The target was a STAS domain-containing protein from Nocardioides, possibly one domain of a longer chain. STAS domains are best known from bacterial anti-sigma factor antagonists and sulfate transporters.

Target sequence: MQERPLSSAYDPDTRTLAFSGTVDETSLDVFRADIAAAGTPVVIDLSDVDYFPSVAIAALIGATRSDDGSASSELLAAEGTVAQRVLRICGLPHRTS

The binder was a nanobody of 118 residues, numbered here sequentially along the chain rather than by an antibody scheme.

Starting design: QVQLVESGGGLVQPGGSLRLSCVASGFTLSNDILNWFRQAPGKEREFVAGVLFLENATYYADSVKGRFTVSRDDAKNTVYLQMNSLKPEDTGVYYCKRFNEGSETELWGQGTQVTVSS

The predicted pose of the binder on its target:
Amino acid sequence: MQERPLSSAYDPDTRTLAFSGTVDETSLDVFRADIAAAGTPVVIDLSDVDYFPSVAIAALIGATRSDDGSASSELLAAEGTVAQRVLRICGLPHRTS
Amino acid sequence: QVQLVESGGGLVQPGGSLRLSCVASGFTLSNDILNWFRQAPGKEREFVAGVLFLENATYYADSVKGRFTVSRDDAKNTVYLQMNSLKPEDTGVYYCKRFNEGSETELWGQGTQVTVSS
Repeated sequence: MQERPLSSAYDPDTRTLAFSGTVDETSLDVFRADIAAAGTPVVIDLSDVDYFPSVAIAALIGATRSDDGSASSELLAAEGTVAQRVLRICGLPHRTS
Repeated sequence: QVQLVESGGGLVQPGGSLRLSCVASGFTLSNDILNWFRQAPGKEREFVAGVLFLENATYYADSVKGRFTVSRDDAKNTVYLQMNSLKPEDTGVYYCKRFNEGSETELWGQGTQVTVSS
């Protein structure tokens, strides 16, 4: 059984970009592109991500356009999920649900 | 024996600057995640800034973006936190924390006091 491929869905009512499946070296470019296309401000919901290594964190940081003091993206990860644990370990601020 | 030692804290007026150092000894920072946290009296510890060493990526809490900068000096096994435009709400004890992905262990420094007061 293969892991779920990375996919995303944008909800304009909540300005939320929700990812599901696997973020890895093969999907990093798609992950970055989907974030860039959503624009800012956006809530990036990682609750349904099955695999989220530290290279995905670096890609997330590089893709979010908030480094220069402009409008920032918000991170959301349901408590106890794979991505939430990685965000906590990295010290990256996020909301839980 | 491994440790992290913070230094560079002190008393400064609003609008001032400080540079904190976090020196690692007994190991070399490599596949590490190094964070700065701070804790004000009566509050919980909060994230300030971090660096992913392998990826060479830095990131910041919204409350400090544009004012604080993390940098590293690998020859000195040291991470710095440059704090500019300091505000009273930046007051607290600043800790550096290291997490190593390989060993899955955390290491905390003892903290350095930063006080921003007129």

Every structure and every effect on binding described here was computed by a prediction model, so the outcomes are reasonable estimates and not measurements.

In its modelled pose, the starting design sat against two helical stretches of the target, one around S54 to I61 and one ending at I89 and C90, together with the loop that follows C90. All three CDRs took part. In CDR1, I33 lay against target C90, and the side chain of N35 hydrogen-bonded to the backbone of C90. In CDR2, L52 covered target I57 and A58, E55 hydrogen-bonded to S54 and lay against S54, V55 and A58, and Y59 reached I61, C90 and L92 while also hydrogen-bonding to the C90 backbone. In CDR3, F99 met I89 and E101 hydrogen-bonded to S54. From the framework, F47 rested on G91 and P93, and D62 hydrogen-bonded to S72. This design was the first current lead. Each variant below was compared with the lead of its moment and replaced it only if predicted to bind better.

## F99L in CDR3

The first mutation replaced the phenylalanine at binder position 99 with leucine. F99 had rested its aromatic ring on target I89. Carrying F99L, the binder was, in relation to the current lead, predicted to be severely impaired in binding, and the starting design remained the lead. The model gave no reliable placement for this variant, so no new contacts could be read. Leucine is smaller than phenylalanine and has no aromatic ring, which may have left I89 poorly covered.

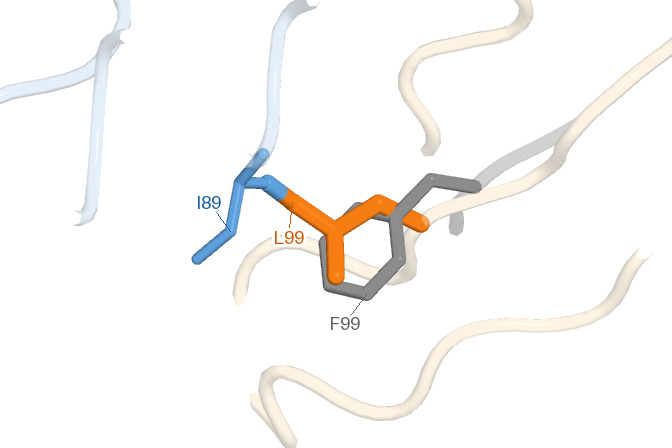
F99L beside target I89, with the old side chain in gray, the new one in orange and the target residue in blue. Dashes in these pictures mark polar contacts in a single prediction; the discussion ignores those that don't recur across predictions.

## T58F in CDR2

The second variant put phenylalanine in place of threonine at binder position 58. T58 lay at the edge of the interface, with only marginal contact to target I61. As a result of T58F, predicted affinity held at about the same level, and the lead did not change. F58 was no better engaged, still only grazing I61. A larger aromatic side chain probably adds little where the target offers it no surface to cover.

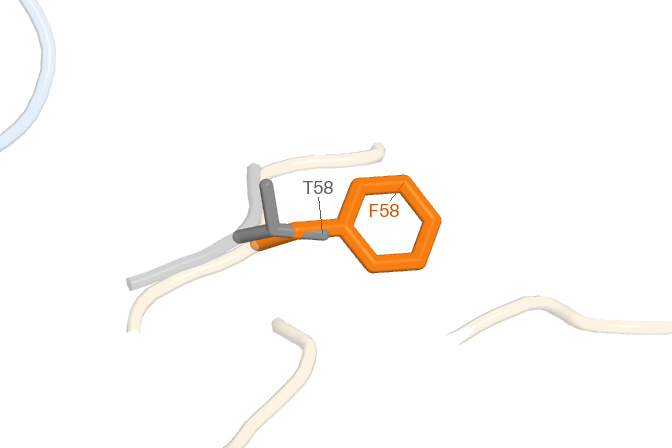
T58F in CDR2, where no target residue is close enough to be drawn.

## N35I/E101Q in CDR1 and CDR3

Two mutations were made together. N35 had hydrogen-bonded through its side chain to the backbone of target C90, and E101 had hydrogen-bonded to target S54. N35I/E101Q, when placed in the current lead, was predicted to shift binding to the target favorably, and the double variant became the new lead. I35 now lay directly against C90, while Q101 hydrogen-bonded to both the side chain and the backbone of S54 and rested on that residue. Elsewhere, binder E106 gained contact with I89. A nonpolar side chain plausibly suits C90, and a neutral amide can still hydrogen-bond to a serine, but the pair does not show which mutation mattered.

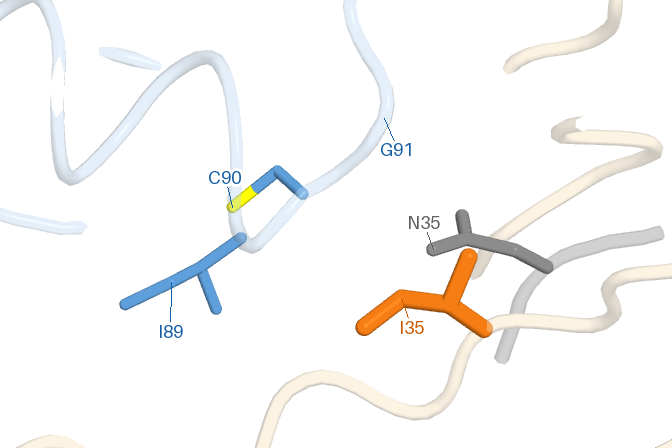
N35I beside target I89, C90 and G91.

## E55Y in CDR2

Next, the glutamate at binder position 55 became tyrosine. In the current lead, E55 hydrogen-bonded to the side chain of target S54 and to the backbone of V55, and it lay against S54, V55 and A58. Looking at E55Y, the predicted binding verdict was unfavorable, and the lead stayed in place. Y55 still covered S54, V55 and A58 but made neither hydrogen bond. Around it, L52 gained contact with S54, Q101 exchanged its bond to the S54 side chain for contacts with F52 and P53, and E106 lost I89. The likeliest cost was the loss of the glutamate's hydrogen bonds, which the tyrosine's greater bulk did not repay.

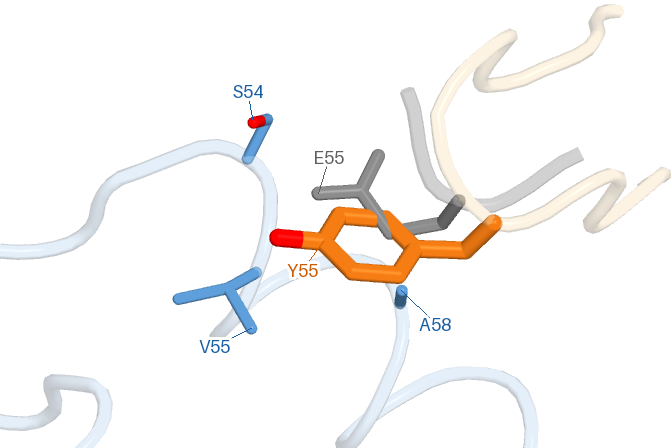
E55Y beside target S54, V55 and A58.

## I33L in CDR1

This variant exchanged isoleucine for leucine at binder position 33, a residue that rested on target S54 and C90. Entry I33L — effect: predicted to be strongly unfavorable for binding. The lead was kept. No dependable pose was obtained, so the contacts cannot explain the result. The two side chains match in size and polarity and differ in where they branch, so side-chain shape may matter here.

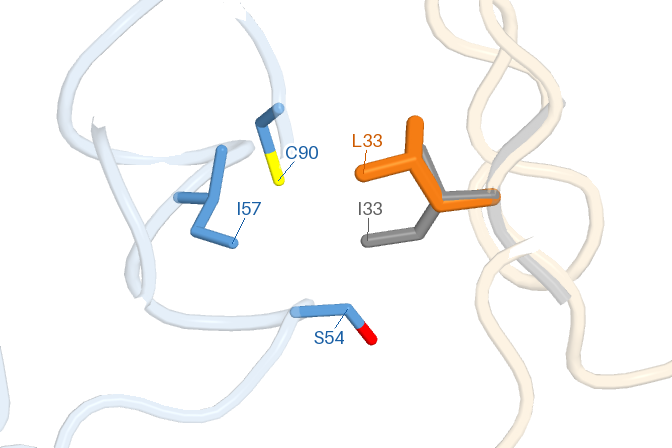
I33L laid onto the earlier design's pose, beside target S54, I57 and C90.

## E55Y/Q101I in CDR2 and CDR3

Tyrosine was placed at position 55 again, this time together with isoleucine at position 101. E55 made the same contacts as before with S54, V55 and A58, and Q101 hydrogen-bonded to the side chain and backbone of S54. Carrying E55Y/Q101I, the binder was, in relation to the current lead, predicted to be impaired in binding, and it was not carried forward. The whole pose shifted. Y55 kept V55 and A58, I101 kept only nonpolar contact with S54, F47 met P93, A57 met I61, and E106 lost I89. Hydrogen bonds were lost at both positions, a plausible cause, but E55Y had already been unfavorable alone, so the share owed to Q101I is unknown.

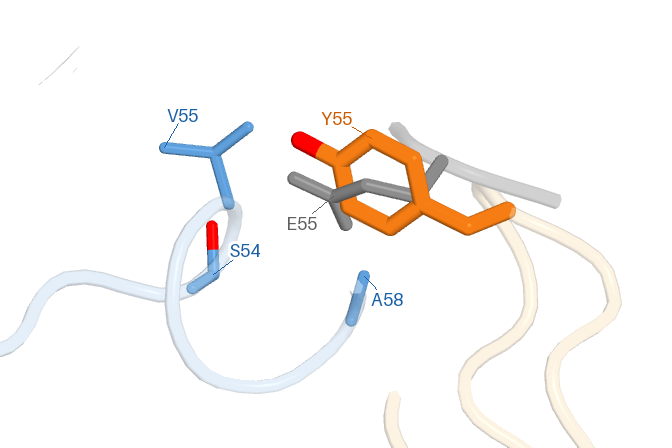
E55Y, from the variant that also carried Q101I, beside target S54, V55 and A58.

## E55Q in CDR2

Position 55 was then changed to glutamine, which is nearly the same size as glutamate but uncharged. The residue it replaced held S54 and the V55 backbone by hydrogen bonds and lay against S54, V55 and A58. As a result of E55Q, predicted affinity decreased, and the lead stood. Q55 touched only A58, with both hydrogen bonds gone. Since size barely changed, the negative charge of glutamate probably helps to hold this end of CDR2 in place.

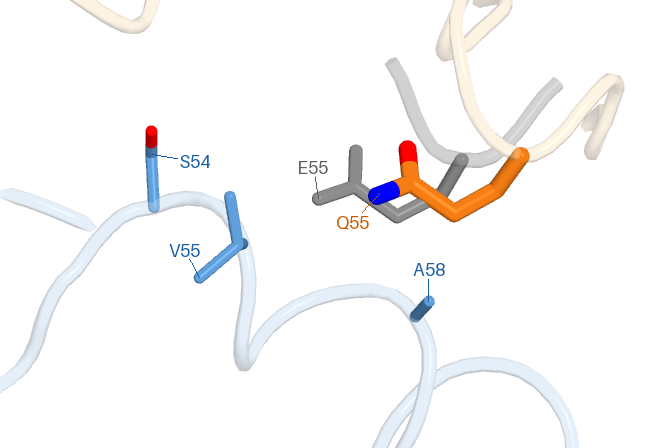
E55Q beside target S54, V55 and A58.

## E104D in CDR3

Here glutamate 104 was shortened to aspartate. E104 had come near target R85 but made little contact with it. E104D, when placed in the current lead, was predicted to shift binding to the target favorably, and it became the new lead. D104 formed a salt bridge with R85. Q101 also moved, giving up its contacts with the S54 side chain for a hydrogen bond to the F52 backbone and contact with P53. Both acids carry the same charge, so the gain probably came from the shorter side chain pairing better with the positive arginine.

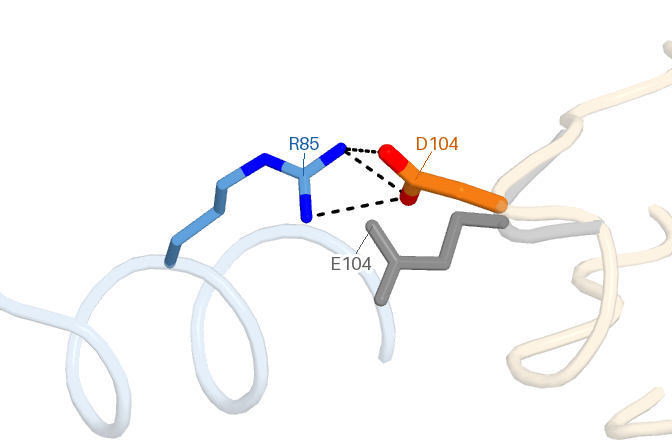
E104D beside target R85.

## F99W in CDR3

The mutation returned to position 99, now replacing phenylalanine with tryptophan. In the current lead, F99 lay against target I89 and C90. Looking at F99W, the predicted binding verdict was favorable, and this variant became the new lead. W99 kept I89 and C90 and added V86. The larger aromatic surface probably covers more of this nonpolar patch, in keeping with the poor prediction for the smaller leucine.

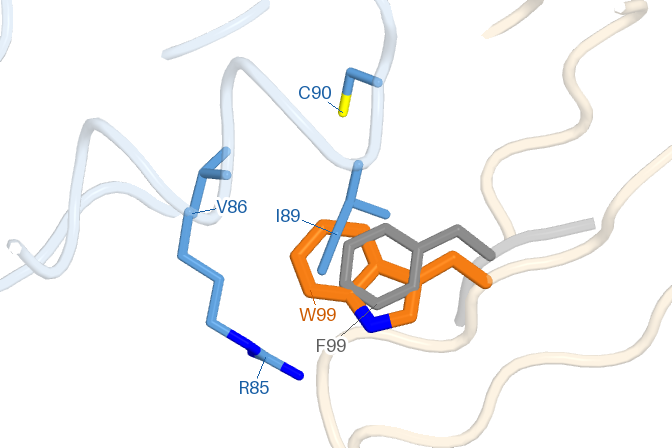
F99W beside target R85, V86, I89 and C90.

## A57N in CDR2

Binder A57, which only grazed target A58, was changed to asparagine. Entry A57N — effect: predicted to be unfavorable for binding. The lead was unchanged. N57 actually made fuller contact with A58 than the alanine had, so contact alone does not explain the loss. One possibility is that a polar amide is poorly matched to the nonpolar alanine it was pressed against.

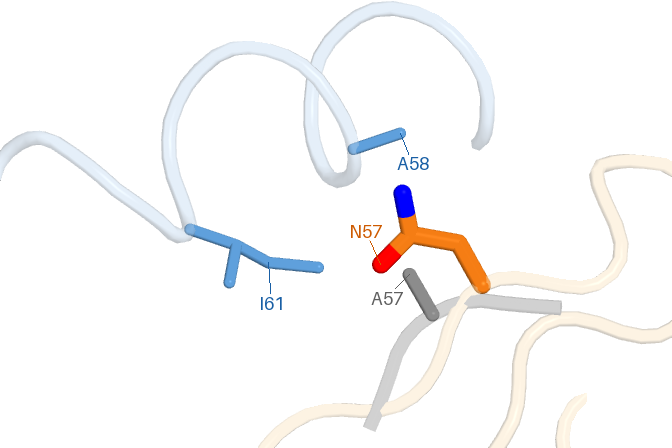
A57N beside target A58 and I61.

## E55S in CDR2

Position 55 was tested with serine, a much shorter polar residue. E55 still held S54 and the backbone of V55 by hydrogen bonds and lay against S54, V55 and A58. Carrying E55S, the binder was, in relation to the current lead, predicted to be impaired in binding, and the lead was retained. S55 was left with only slight contact with A58. The side chain was probably too short to replace what glutamate had reached.

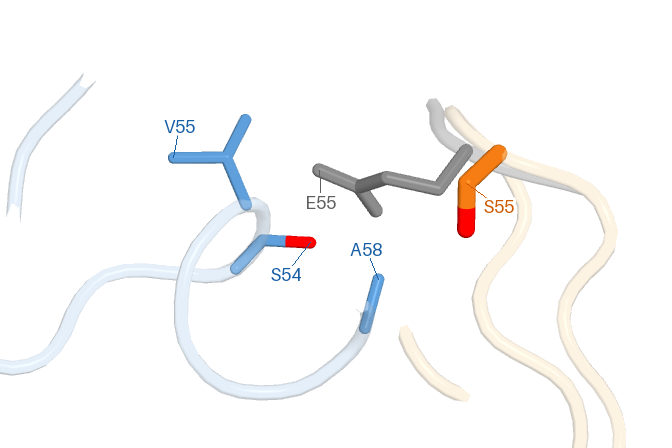
E55S beside target S54, V55 and A58.

## D104E in CDR3

This variant restored glutamate at position 104, where D104 formed a salt bridge with target R85, now in the presence of W99. As a result of D104E, predicted affinity decreased, and aspartate was kept. E104 still paired with R85, so the salt bridge itself was not what was lost. Instead, W99 gave up V86 and C90. The longer acid may fit less well beside the tryptophan.

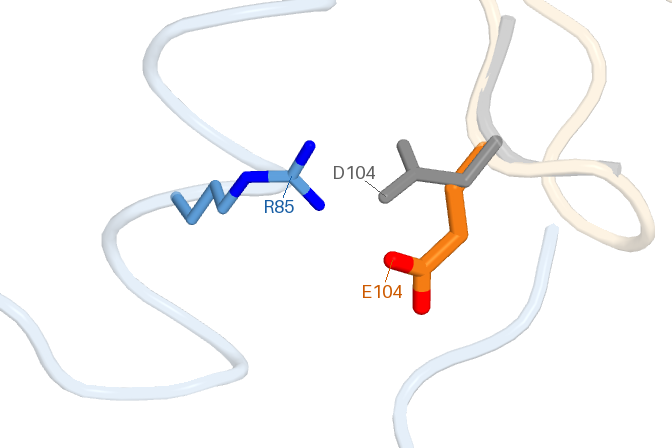
D104E beside target R85.

## I33R in CDR1

Arginine replaced isoleucine at position 33, which lay against target C90. I33R, when placed in the current lead, was predicted to shift binding to the target very unfavorably, and the lead held. No trustworthy pose emerged, so no replacement contacts can be described. A long, positively charged side chain is probably a poor substitute for a compact nonpolar one at this site.

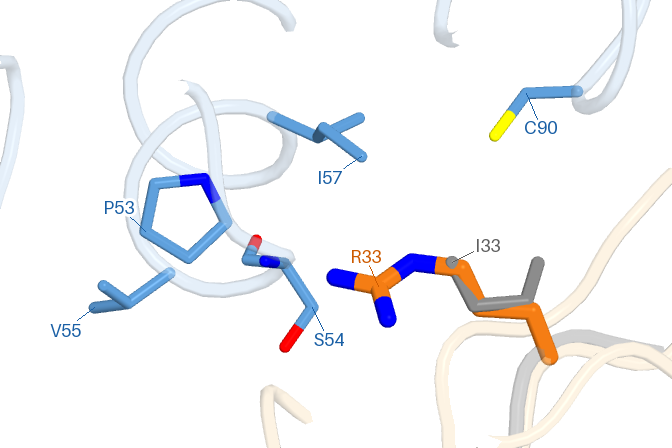
I33R laid onto the earlier design's pose, beside target P53, S54, V55, I57 and C90.

## E106W in CDR3

Glutamate 106, which made only slight contact with target I89, was changed to tryptophan. Looking at E106W, the predicted binding verdict was strongly unfavorable, and the lead stayed. W106 settled into no lasting contact with the target. The contacts do not account for so large a loss, though the added bulk may have disturbed CDR3.

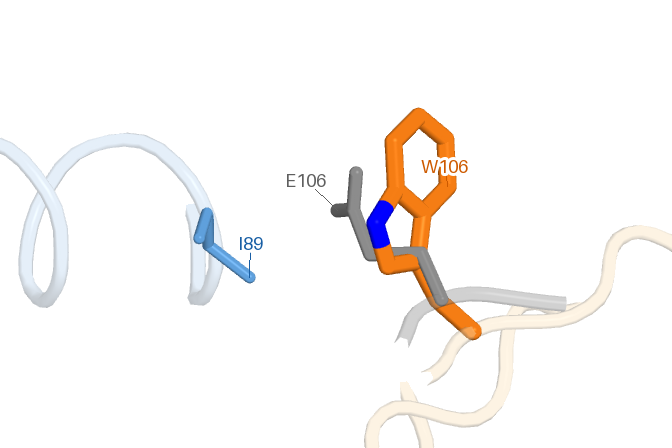
E106W beside target I89.

## I35N/L52I in CDR1 and CDR2

This pair restored asparagine at position 35 and changed leucine 52 to isoleucine. I35 had rested on target C90, and L52 on I57 and A58. Entry I35N/L52I — effect: predicted to be unfavorable for binding. The lead was again kept. N35 only brushed I89 and C90, whereas I52 retained both of its partners, and A57 gained contact with A58. The weakened nonpolar contact at position 35 is a reasonable suspect, but the two mutations were not separated.

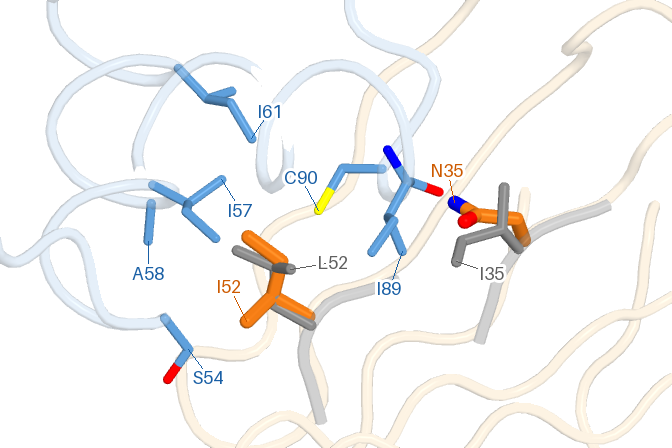
I35N and L52I beside target S54, I57, A58, I61, I89 and C90.

## L54W in CDR2

Leucine 54, which scarcely met target S54, was replaced by tryptophan. Carrying L54W, the binder was, in relation to the current lead, predicted to be severely impaired in binding, and the lead was not replaced. W54 covered S54 and V55, and Q101 regained its contacts with the S54 side chain. In exchange, I33 lost C90, and E55 lost its hydrogen bond and its contact with S54. The bulky ring probably crowded out neighbors that mattered more.

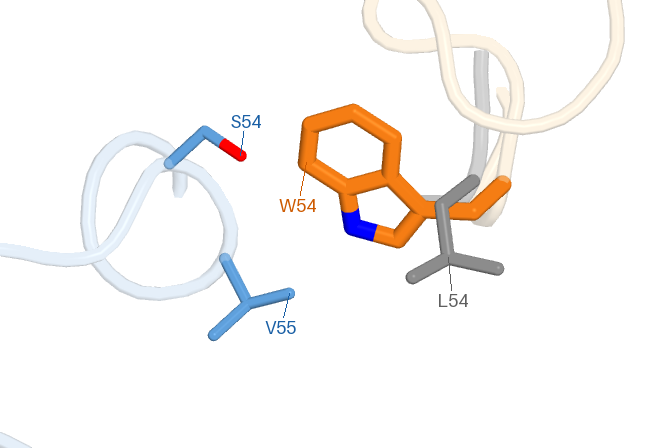
L54W beside target S54 and V55.

## The final design and what the target favored

The best design overall was the variant carrying N35I/E101Q/E104D/F99W, predicted to bind far better than the starting design.

Final design: QVQLVESGGGLVQPGGSLRLSCVASGFTLSNDILIWFRQAPGKEREFVAGVLFLENATYYADSVKGRFTVSRDDAKNTVYLQMNSLKPEDTGVYYCKRWNQGSDTELWGQGTQVTVSS

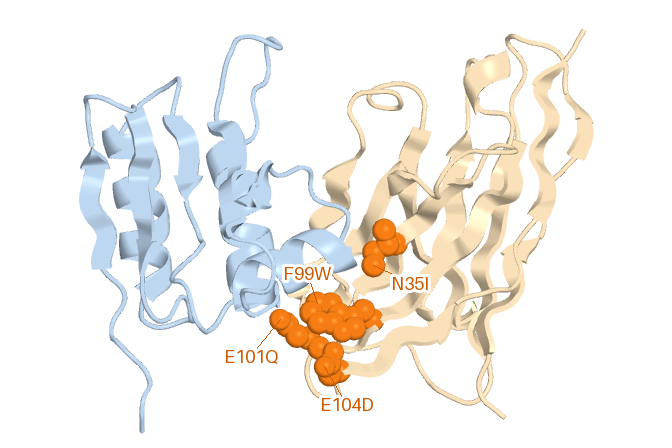
The whole final complex, with the target in pale blue, the binder in pale orange and the side chains that differ from the start as orange spheres.

The predictions favored a binder that combines nonpolar cover with a few well-placed polar contacts. Around target V86, I89 and C90, position 99 called for a large aromatic side chain: tryptophan was favored over phenylalanine, and leucine fared badly. Position 33 favored isoleucine, and both leucine and arginine were strongly disfavored. Isoleucine also looked preferable to asparagine at position 35, though that residue only ever changed alongside another.

At target S54 and V55, position 55 favored glutamate. Tyrosine, glutamine and serine all lost its hydrogen bonds and were all predicted to bind less well. Opposite R85, position 104 favored aspartate over glutamate in both directions of exchange. Glutamine at position 101 hydrogen-bonded to the backbone of F52 and S54 in the final model, but its own contribution was never isolated.

The predictions advised against tryptophan at positions 54 and 106 and asparagine at position 57, while phenylalanine at position 58 brought no benefit. New contact was not enough by itself: N57 and W54 both touched more of the target than the residues they replaced, yet both were predicted to weaken binding.